Student: The target is a stress-response A/B barrel domain-containing protein from Betaproteobacteria, with this sequence: MFVHLVLIRLKTGITRADPRVPAWEAKFAALKHECAGIVRFECGWNVTDRPIAYDFGIDMAFATHADLVAYGPHPAHQEVVALLREIAEWVICDYEAPDA

The starting antibody Fv, numbered sequentially along each chain, is: VH: DVQLQESGPSLVKPSQTLSLTCSVTGDSITRYPWSWIRKFPGNRLEYMGYVAFDGDTNYNPSLKSRISITRDTSKNQYYLDLNSVTTEDTATYYCANGALDYWGQGTLVTVSA VL: DIVLTQSPATLSVTPGNSVSLSCRASQSNGASTHWYQQKSHESPRLLIKFNSQLASGIPSRFSGSGSGTDFTLSINSVETEDFGMYFCQQRIAFGVTFGGGTKLEIK

Predicted structure:
């Protein structure tokens, strides 16, 4: 399987009270019913006070490399990215793991 | 390409459970989330809910006390159960994928005493 | 819930003329609009996805536009095969809703 890890940090001055944040969350959650090949779909807000901690984590996985590659340009994903870019910065690690 | 076919009874009595099957061919049902939609007399469409790749469900809040969507990956089928039906549940029922770009032919279910 | 209001309810047109169908959302949520055609005794057919993307196999005389709360389906040079019902749809997370439909009929 192909793991897609994303760590998200809100931009300076933006908090979860900003209405764009829950709007992004709702649109991200919709990817579970839009995209093909998803075999893991986990995420959550940071619960620690560490200076190096990011604010939100995404742990997705795809059945095939082709499914992961198709995810990038997928129109529903592009809408999520457009909203996220207004409120946050993020880093990605994509790697192959043994099938569960 | 993916093909969907609804099956089940065309007539159900009030207070009973409406149960439908969607048979999927051309791909594995584990590749997509799967939905049920109904069309009432008068051309009104209502989204009923979906089942995701992991079996998680999301239901229309107006139905959530009566609806169950399940799947059997070994048969490549998913199912609708709608409990305690009334005559207002008379509709054409469609199965579709989550993105709503593959649809079944639809099956008319009449709820009548 | 987001309510989608389609207008007009019925639109009469002579083949060869162009038309625009309206869909208005009760509030903006960043959601995209999708458009479906349904002819008598057929299942819904996806025409336009994500406001403006033409679905596979759909003739280029169909186009979509709009943002925020106002969305439009346009048909250039209506053909006789285009008569039928047209529905808009919006979805976020679970909040999937359809408009009430516009009937396109021959004038």
């Amino acid at each position: 399987m192909f793991v897609h890890l994303v760590l998200i940090r809100l931009k300076t001055g933006i908090t979860r009270a900003d209405p764009r944040v829950p709007a992004w969350e709702a649109k991200f959650a919709a990817l579970k019913h839009e995209c093909a090949g998803i075999v893991r779909f986990e995420c959550g807000w940071n619960v620690t006070d560490r200076p190096i901690a990011y604010d939100f984590g995404i742990d997705m996985a795809f059945a095939t490399h082709a499914d992961l590659v198709a995810y990038g340009p997928h129109p529903a994903h592009q809408e999520v990215v457009a909203l996220l870019r207004e409120i946050a910065e993020w880093v990605i690690c994509d790697y192959e793991a043994p099938d569960a | 390409d993916v093909q969907l076919q609804e099956s089940g009874p065309s007539l159900v009595k009030p207070s009973q459970t409406l149960s439908l099957t969607c048979s999927v061919t051309g791909d594995s049902i584990t590749r997509y989330p799967w939905s049920w939609i109904r069309k009432f007399p008068g051309n009104r469409l209502e989204y009923m809910g979906y089942v995701a790749f992991d079996g998680d469900t999301n239901y229309n809040p107006s139905l959530k006390s009566r609806i169950s969507i399940t799947r059997d990956t070994s048969k490549n089928q998913y199912y609708l159960d709608l409990n305690s039906v009334t005559t207002e549940d008379t509709a054409t029922y469609y199965c579709a994928n989550g993105a709503l770009d593959y649809w079944g032919q639809g099956t008319l279910v009449t709820v009548s005493a | 819930d987001i309510v989608l209001t389609q207008s007009p309810a019925t639109l009469s047109v002579t083949p060869g003329n162009s038309v625009s169908l309206s869909c208005r959302a009760s509030q903006s949520n960043g959601a995209s609009t999708h458009w479906y055609q349904q002819k008598s005794h057929e299942s819904p057919r996806l025409l336009i996805k994500f406001n403006s993307q033409l679905a596979s196999g759909i003739p280029s005389r169909f186009s979509g536009s709009g943002s925020g709360t106002d969305f439009t389906l346009s048909i250039n040079s209506v053909e006789t095969e285009d008569f039928g019902m047209y529905f808009c749809q919006q979805r976020i997370a679970f909040g999937v809703t359809f408009g009430g439909g516009t009937k396109l009929e021959i004038k």

Tutor: Every structure and effect here is computed, and none is confirmed by experiment.

Student: What is the expected affinity change for heavy-chain D to Q at position 101?

Tutor: A decrease. This CDR-H3 aspartate has no stable contact with the target, yet the mutant cannot be placed reliably. Contacts don't explain that; the aspartate may support the loop's shape.

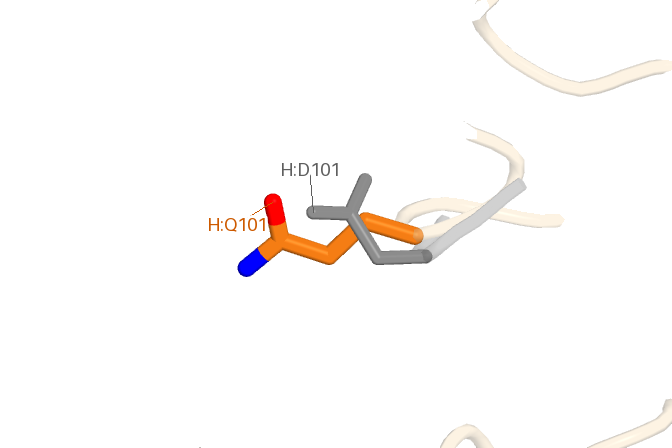
Heavy-chain D to Q at position 101, old side chain gray and new orange, with no target residue (blue in other close-ups) near enough to draw. Each close-up shows one of several predicted models, with close polar atoms joined by dashes; a bond that most other predictions lack is treated as absent in the text.

Student: Say we engineer heavy-chain Y to D at position 32, P to Y at 33, F to W at 53 and G to Y at 98. Predicted gain, loss, or no real change?

Tutor: Loss. In the template, heavy-chain Y32 rests against target A36, P33 and G98 adjoin target H33, and F53 covers target K32 and I38 through F41. The mutant's placement is uncertain. Three larger side chains may crowd this patch, but none is tested alone.

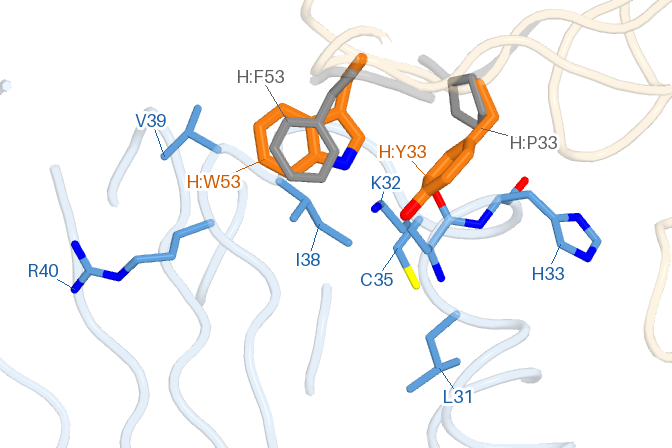
Heavy-chain F to W at 53 and P to Y at 33, overlaid on the template's pose near target K32, H33 and V39.

Student: Do heavy-chain F to I at position 53 and D to Y at 54, with light-chain S to N at 32 and A to S at 93, strengthen the predicted hold?

Tutor: No, it weakens, and no dependable complex emerges. The mutations remove the ring at heavy-chain 53 and the salt bridge from heavy-chain D54 to target K32. They also alter light-chain S32, which hydrogen-bonds to target E79, and light-chain A93, which touches target A26. Any could be responsible.

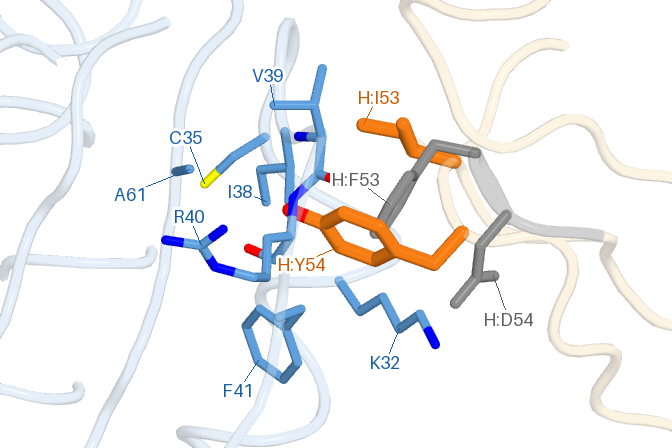
Heavy-chain F to I at 53 and D to Y at 54, overlaid on the template's pose near target K32, V39 and R40.

Student: In what direction, if any, would heavy-chain D to P at position 54, with light-chain G to Y at 30 and I to T at 92, move modelled binding?

Tutor: Upward, so this becomes the template. Light-chain G30 only grazes target K27, whereas tyrosine lies against target A23 and makes a backbone hydrogen bond with K27. A ring covering that helix plausibly helps, though it isn't isolated. Heavy-chain P54 and light-chain T92 make no lasting contact, and the salt bridges from heavy-chain 54 to target K32 and light-chain R91 to target E34 disappear.

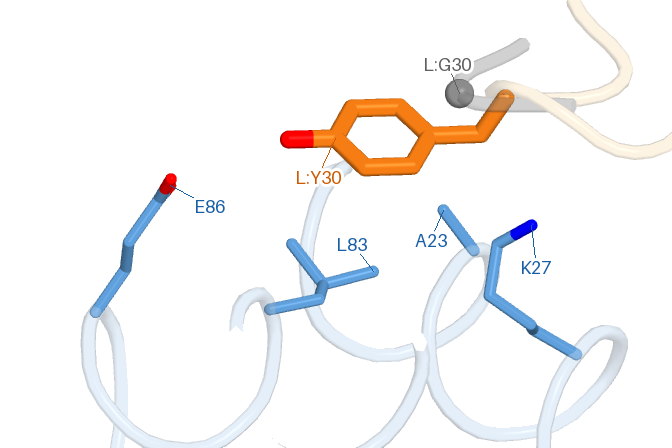
Light-chain G to Y at 30, with target A23, K27 and L83.

Student: What affinity change is expected from heavy-chain R to N at position 31 and Y to V at 50, with light-chain Y to D at 30?

Tutor: A large decrease, with no trustworthy pose. Heavy-chain R31 forms a salt bridge with target D67 and a backbone hydrogen bond with target G37. Heavy-chain Y50 hydrogen-bonds to target K32 and leans on H33. The mutant gives up that charge, that ring and the new light-chain tyrosine together.

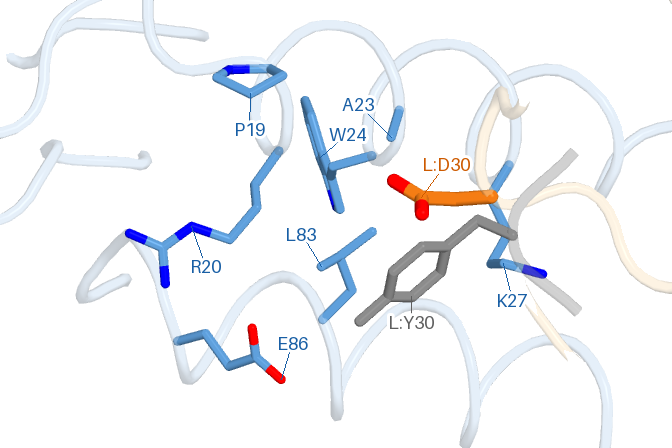
Light-chain Y to D at 30, overlaid on the template's pose near target R20, A23 and K27.

Student: Say we introduce heavy-chain Y to D at position 32 and G to S at 98, with light-chain S to D at 32. Gain, loss, or no real change in the prediction?

Tutor: A large loss, and the binder's position becomes unclear. Heavy-chain Y32 covers target A36, while heavy-chain G98 and light-chain S32 skim target H33 and K27 respectively. The added acids may sit poorly near target E34 and E79, or serine may not fit where glycine does.

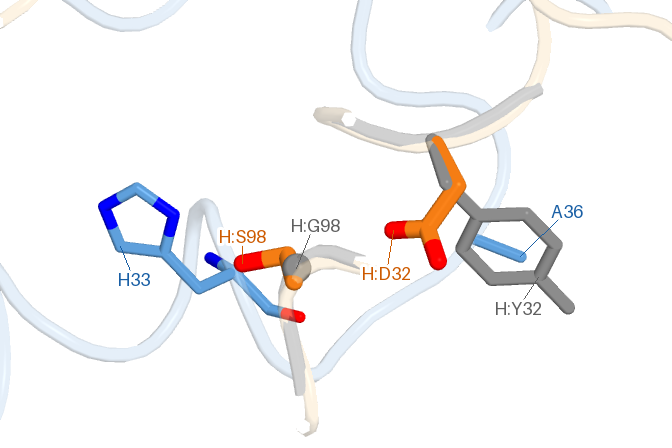
Heavy-chain Y to D at 32 and G to S at 98, overlaid on the template's pose near target H33 and A36.

Student: Do heavy-chain Y to R at position 32, with light-chain Q to I at 53 and F to D at 94, strengthen predicted binding?

Tutor: Yes, and all three carry forward. The mutated residues' own contacts hardly explain it: heavy-chain R32 touches target A36 less than tyrosine does, and neither new light-chain residue engages steadily. However, light-chain K49, in the framework, gains a salt bridge with target E34, which may contribute.

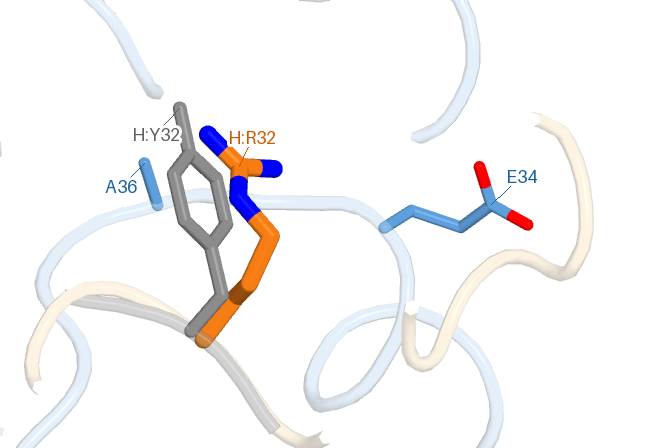
Heavy-chain Y to R at 32, with target E34 and A36.

Student: Which way would heavy-chain P to Y at position 33, F to I at 53 and D to N at 56 move modelled binding?

Tutor: Sharply downward, without a convincing complex. Heavy-chain P33 nestles against target K32 and H33, F53 meets target V39, and D56 pairs with the charge of target K32. Asparagine cannot keep that salt bridge and tyrosine may fit badly, but their effects are entangled.

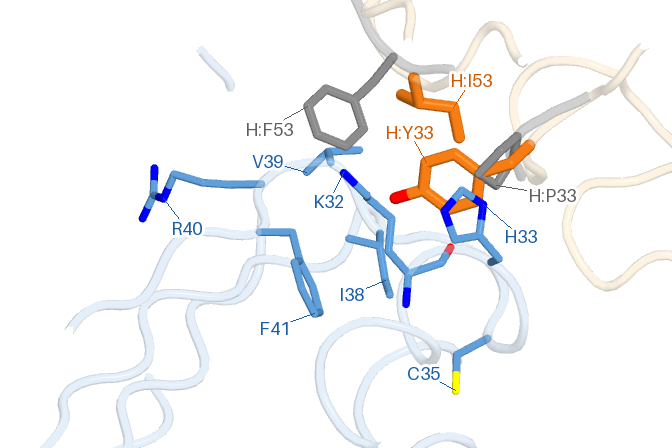
Heavy-chain P to Y at 33 and F to I at 53, overlaid on the template's pose near target K32, H33 and V39.

Student: What is the expected affinity change for heavy-chain P to R at position 33 alone?

Tutor: A large decrease; this one mutation leaves the pose unresolved. Proline offers a compact, nonpolar surface to target K32 and H33. Arginine probably suits the spot poorly, being long and bringing positive charge beside a lysine.

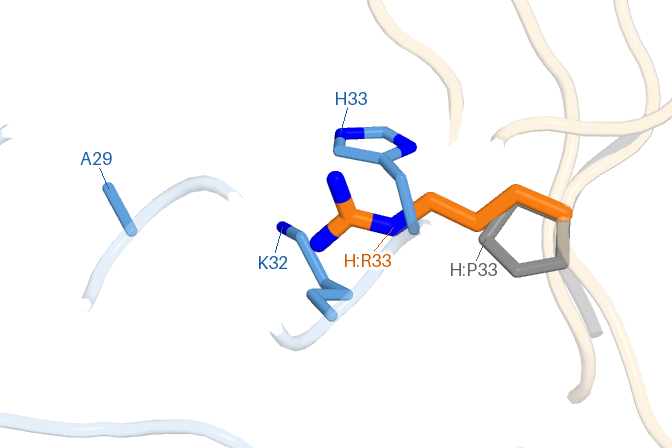
Heavy-chain P to R at 33, overlaid on the template's pose near target A29, K32 and H33.

Student: Say we make heavy-chain R to S at position 31 and G to D at 98, with light-chain I to L at 53. Predicted gain, loss, or neither?

Tutor: A large loss, with no reliable placement. Serine cannot replace the arginine's salt bridge to target D67, and aspartate adds bulk and charge beside target H33. Light-chain I53 has no persistent contact here, so I suspect the heavy-chain mutations more.

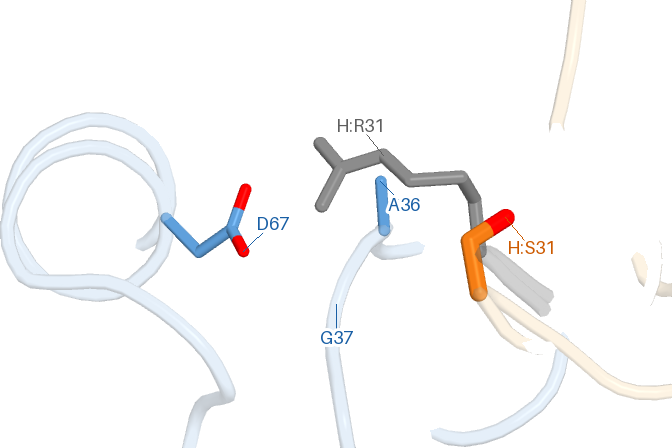
Heavy-chain R to S at 31, overlaid on the template's pose near target A36, G37 and D67.

Student: Do heavy-chain R to Y at position 31, P to Q at 33 and F to W at 53 tighten the modelled hold?

Tutor: No, it gets much weaker, and the arrangement is uncertain. The charge facing target D67 goes, a polar amide replaces the proline against target K32 and H33, and a larger ring takes the spot by target V39. Each is a plausible cost.

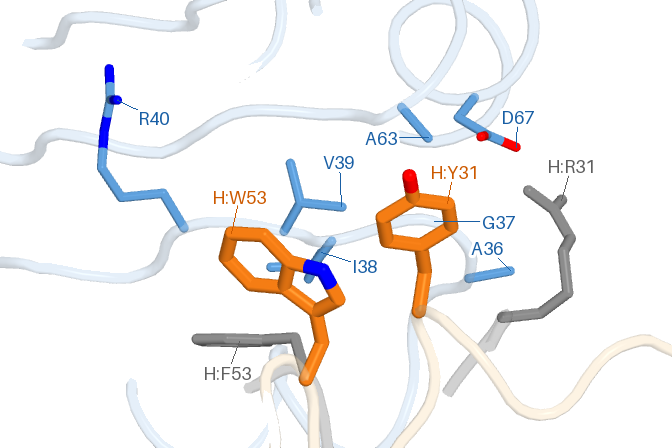
Heavy-chain R to Y at 31 and F to W at 53, overlaid on the template's pose near target G37, V39 and D67.

Student: In what direction would heavy-chain R to G at position 31 and Y to N at 50, with light-chain N to L at 29, shift predicted binding?

Tutor: Steeply downward, with no settled pose. Light-chain N29 only brushes target A23, so the likelier costs are the salt bridge to target D67 and the tyrosine against target K32 and H33. Every replacement of heavy-chain R31 so far fares badly, though always alongside other mutations.

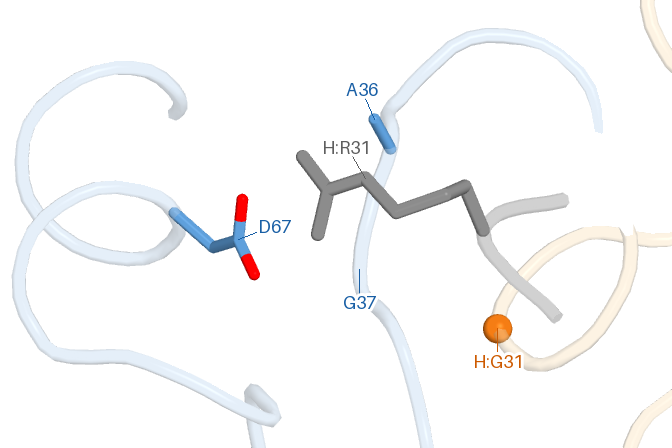
Heavy-chain R to G at 31, overlaid on the template's pose near target A36, G37 and D67.

Student: What affinity change is expected for heavy-chain Y to R at position 50, G to A at 98 and A to Q at 99?

Tutor: A large decrease, and the complex is poorly defined. All three border target H33; heavy-chain A99 bonds to it backbone to backbone and also touches target E34. Larger CDR-H3 residues may disturb that close approach, while arginine trades a ring for positive charge near target K32.

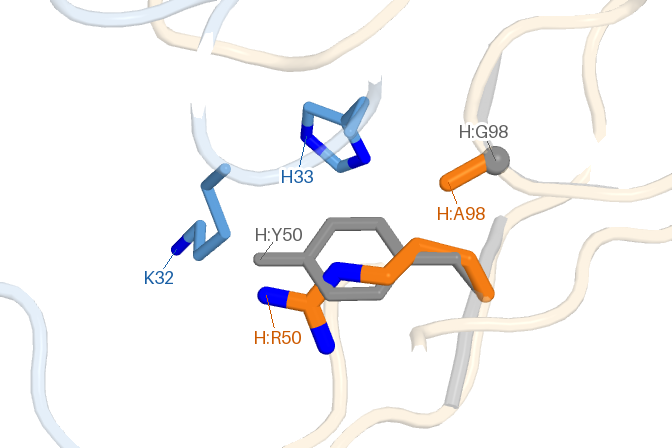
Heavy-chain Y to R at 50 and G to A at 98, overlaid on the template's pose near target K32 and H33.

Student: Say we engineer light-chain T to I at position 92. Gain, loss, or no real change in predicted binding?

Tutor: A large gain, giving a new template. This restores the starting isoleucine, which merely grazes target A26, while threonine has no stable contact. But nearby light-chain D94 now forms a salt bridge with target K32 and a hydrogen bond with H33. I infer that isoleucine helps position CDR-L3 so the aspartate can reach.

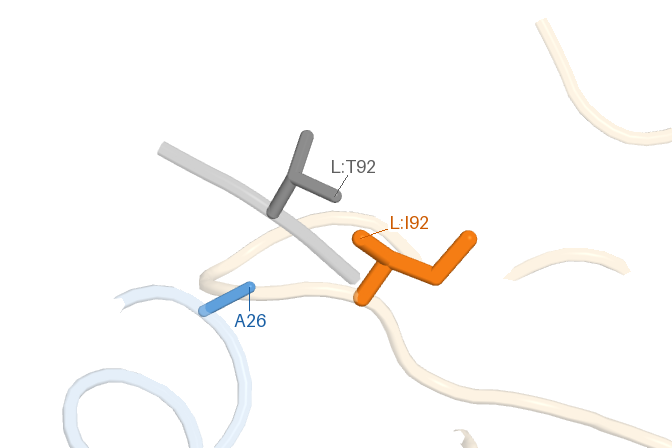
Light-chain T to I at 92, with target A26.

Student: Does heavy-chain N to S at position 58 strengthen the modelled hold?

Tutor: No, it stays roughly where it was, and the template keeps asparagine. Neither residue consistently reaches the target. Heavy-chain F53 picks up contact with target I38, to no clear benefit.

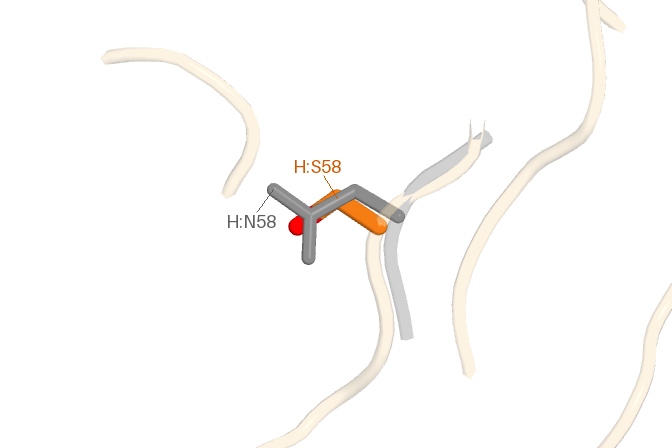
Heavy-chain N to S at 58, with no target residue near enough to draw.

Student: Which way would heavy-chain P to I at position 33, P to D at 54 and D to E at 56, with light-chain G to T at 95, move predicted binding?

Tutor: Upward, and all four join the template. Isoleucine keeps proline's contacts with target K32 and H33, consistent with a site that likes modest, nonpolar side chains. The other three make no steady contact, so heavy-chain 56 loses its salt bridge to target K32, whose charge light-chain D94 may already satisfy. Heavy-chain R32 settles against target A36 and heavy-chain F53 against target I38. No single mutation can take the credit.

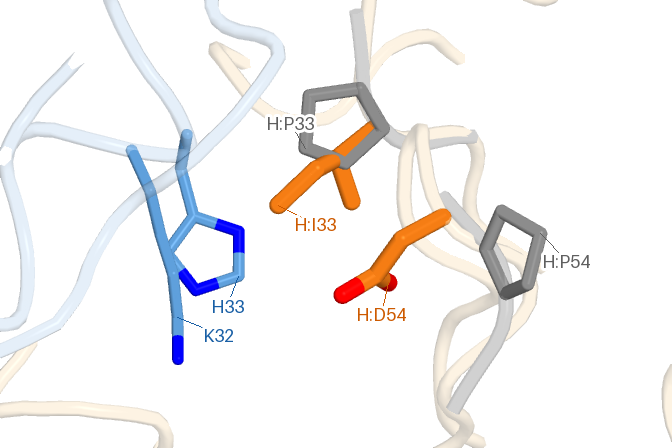
Heavy-chain P to I at 33 and P to D at 54, with target K32 and H33.

Student: What is the expected affinity change for heavy-chain Y to A at position 50, with light-chain R to G at 91 and A to I at 93?

Tutor: A large decrease. Heavy-chain A50 loses the hydrogen bond to target K32 and scarcely reaches H33. Light-chain G91 gives up arginine's contact with target A30 and hydrogen bond to H33. Light-chain I93 meets target H33 instead of A26, losing a backbone bond. Light-chain D94 also releases target K32 and H33, and light-chain Y30 leaves target L83. New contacts, including a salt bridge from heavy-chain E56 to target K32, apparently cannot compensate.

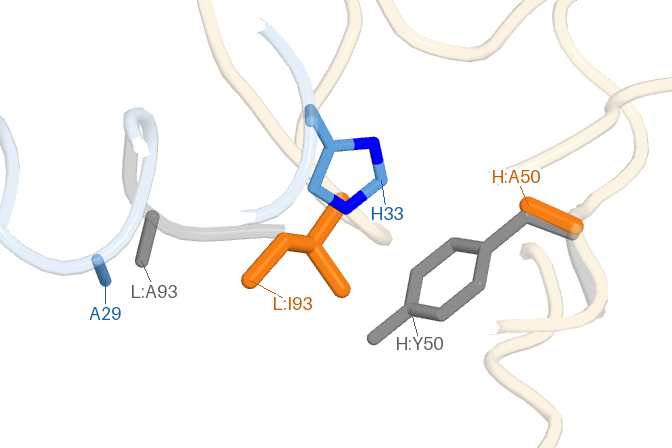
Light-chain A to I at 93 and heavy-chain Y to A at 50, with the template overlaid on the new pose near target A29 and H33.

Student: Which design is best overall?

Tutor: The template with heavy-chain I33. It has a confidently modelled interface and is predicted to bind far better than the start: VH: DVQLQESGPSLVKPSQTLSLTCSVTGDSITRRIWSWIRKFPGNRLEYMGYVAFDGETNYNPSLKSRISITRDTSKNQYYLDLNSVTTEDTATYYCANGALDYWGQGTLVTVSA VL: DIVLTQSPATLSVTPGNSVSLSCRASQSNYASTHWYQQKSHESPRLLIKFNSILASGIPSRFSGSGSGTDFTLSINSVETEDFGMYFCQQRIADTVTFGGGTKLEIK

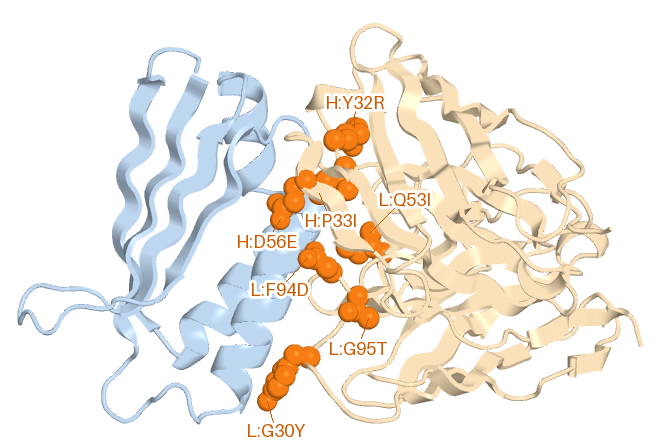
The final complex, target pale blue and binder pale orange, with side chains that differ from the start as orange spheres.

Student: What does this target want from a binder?

Tutor: The predictions favor surrounding target K32 and H33 with a modest nonpolar residue at heavy-chain 33, tyrosine at heavy-chain 50, and arginine at light-chain 91. An acid at light-chain 94 engages both, apparently helped by isoleucine at light-chain 92.

Around that center, they favor positive partners for the target's acids: heavy-chain R31 for D67 and light-chain K49 for E34. Rings cover the flanks, with heavy-chain F53 on target I38 and V39, light-chain Y30 on target R20, A23 and L83, and light-chain F50 on target E34, P75, A76 and E79. Small residues at heavy-chain 98 and 99 and light-chain 93 seem to let the backbones approach.

The clearest things to avoid are arginine at heavy-chain 33, glutamine at heavy-chain 101 and threonine at light-chain 92, each tested alone. Replacing heavy-chain R31, Y50, F53 or G98, or putting an acid at heavy-chain 32, also looks unfavorable, though only in combination with other mutations.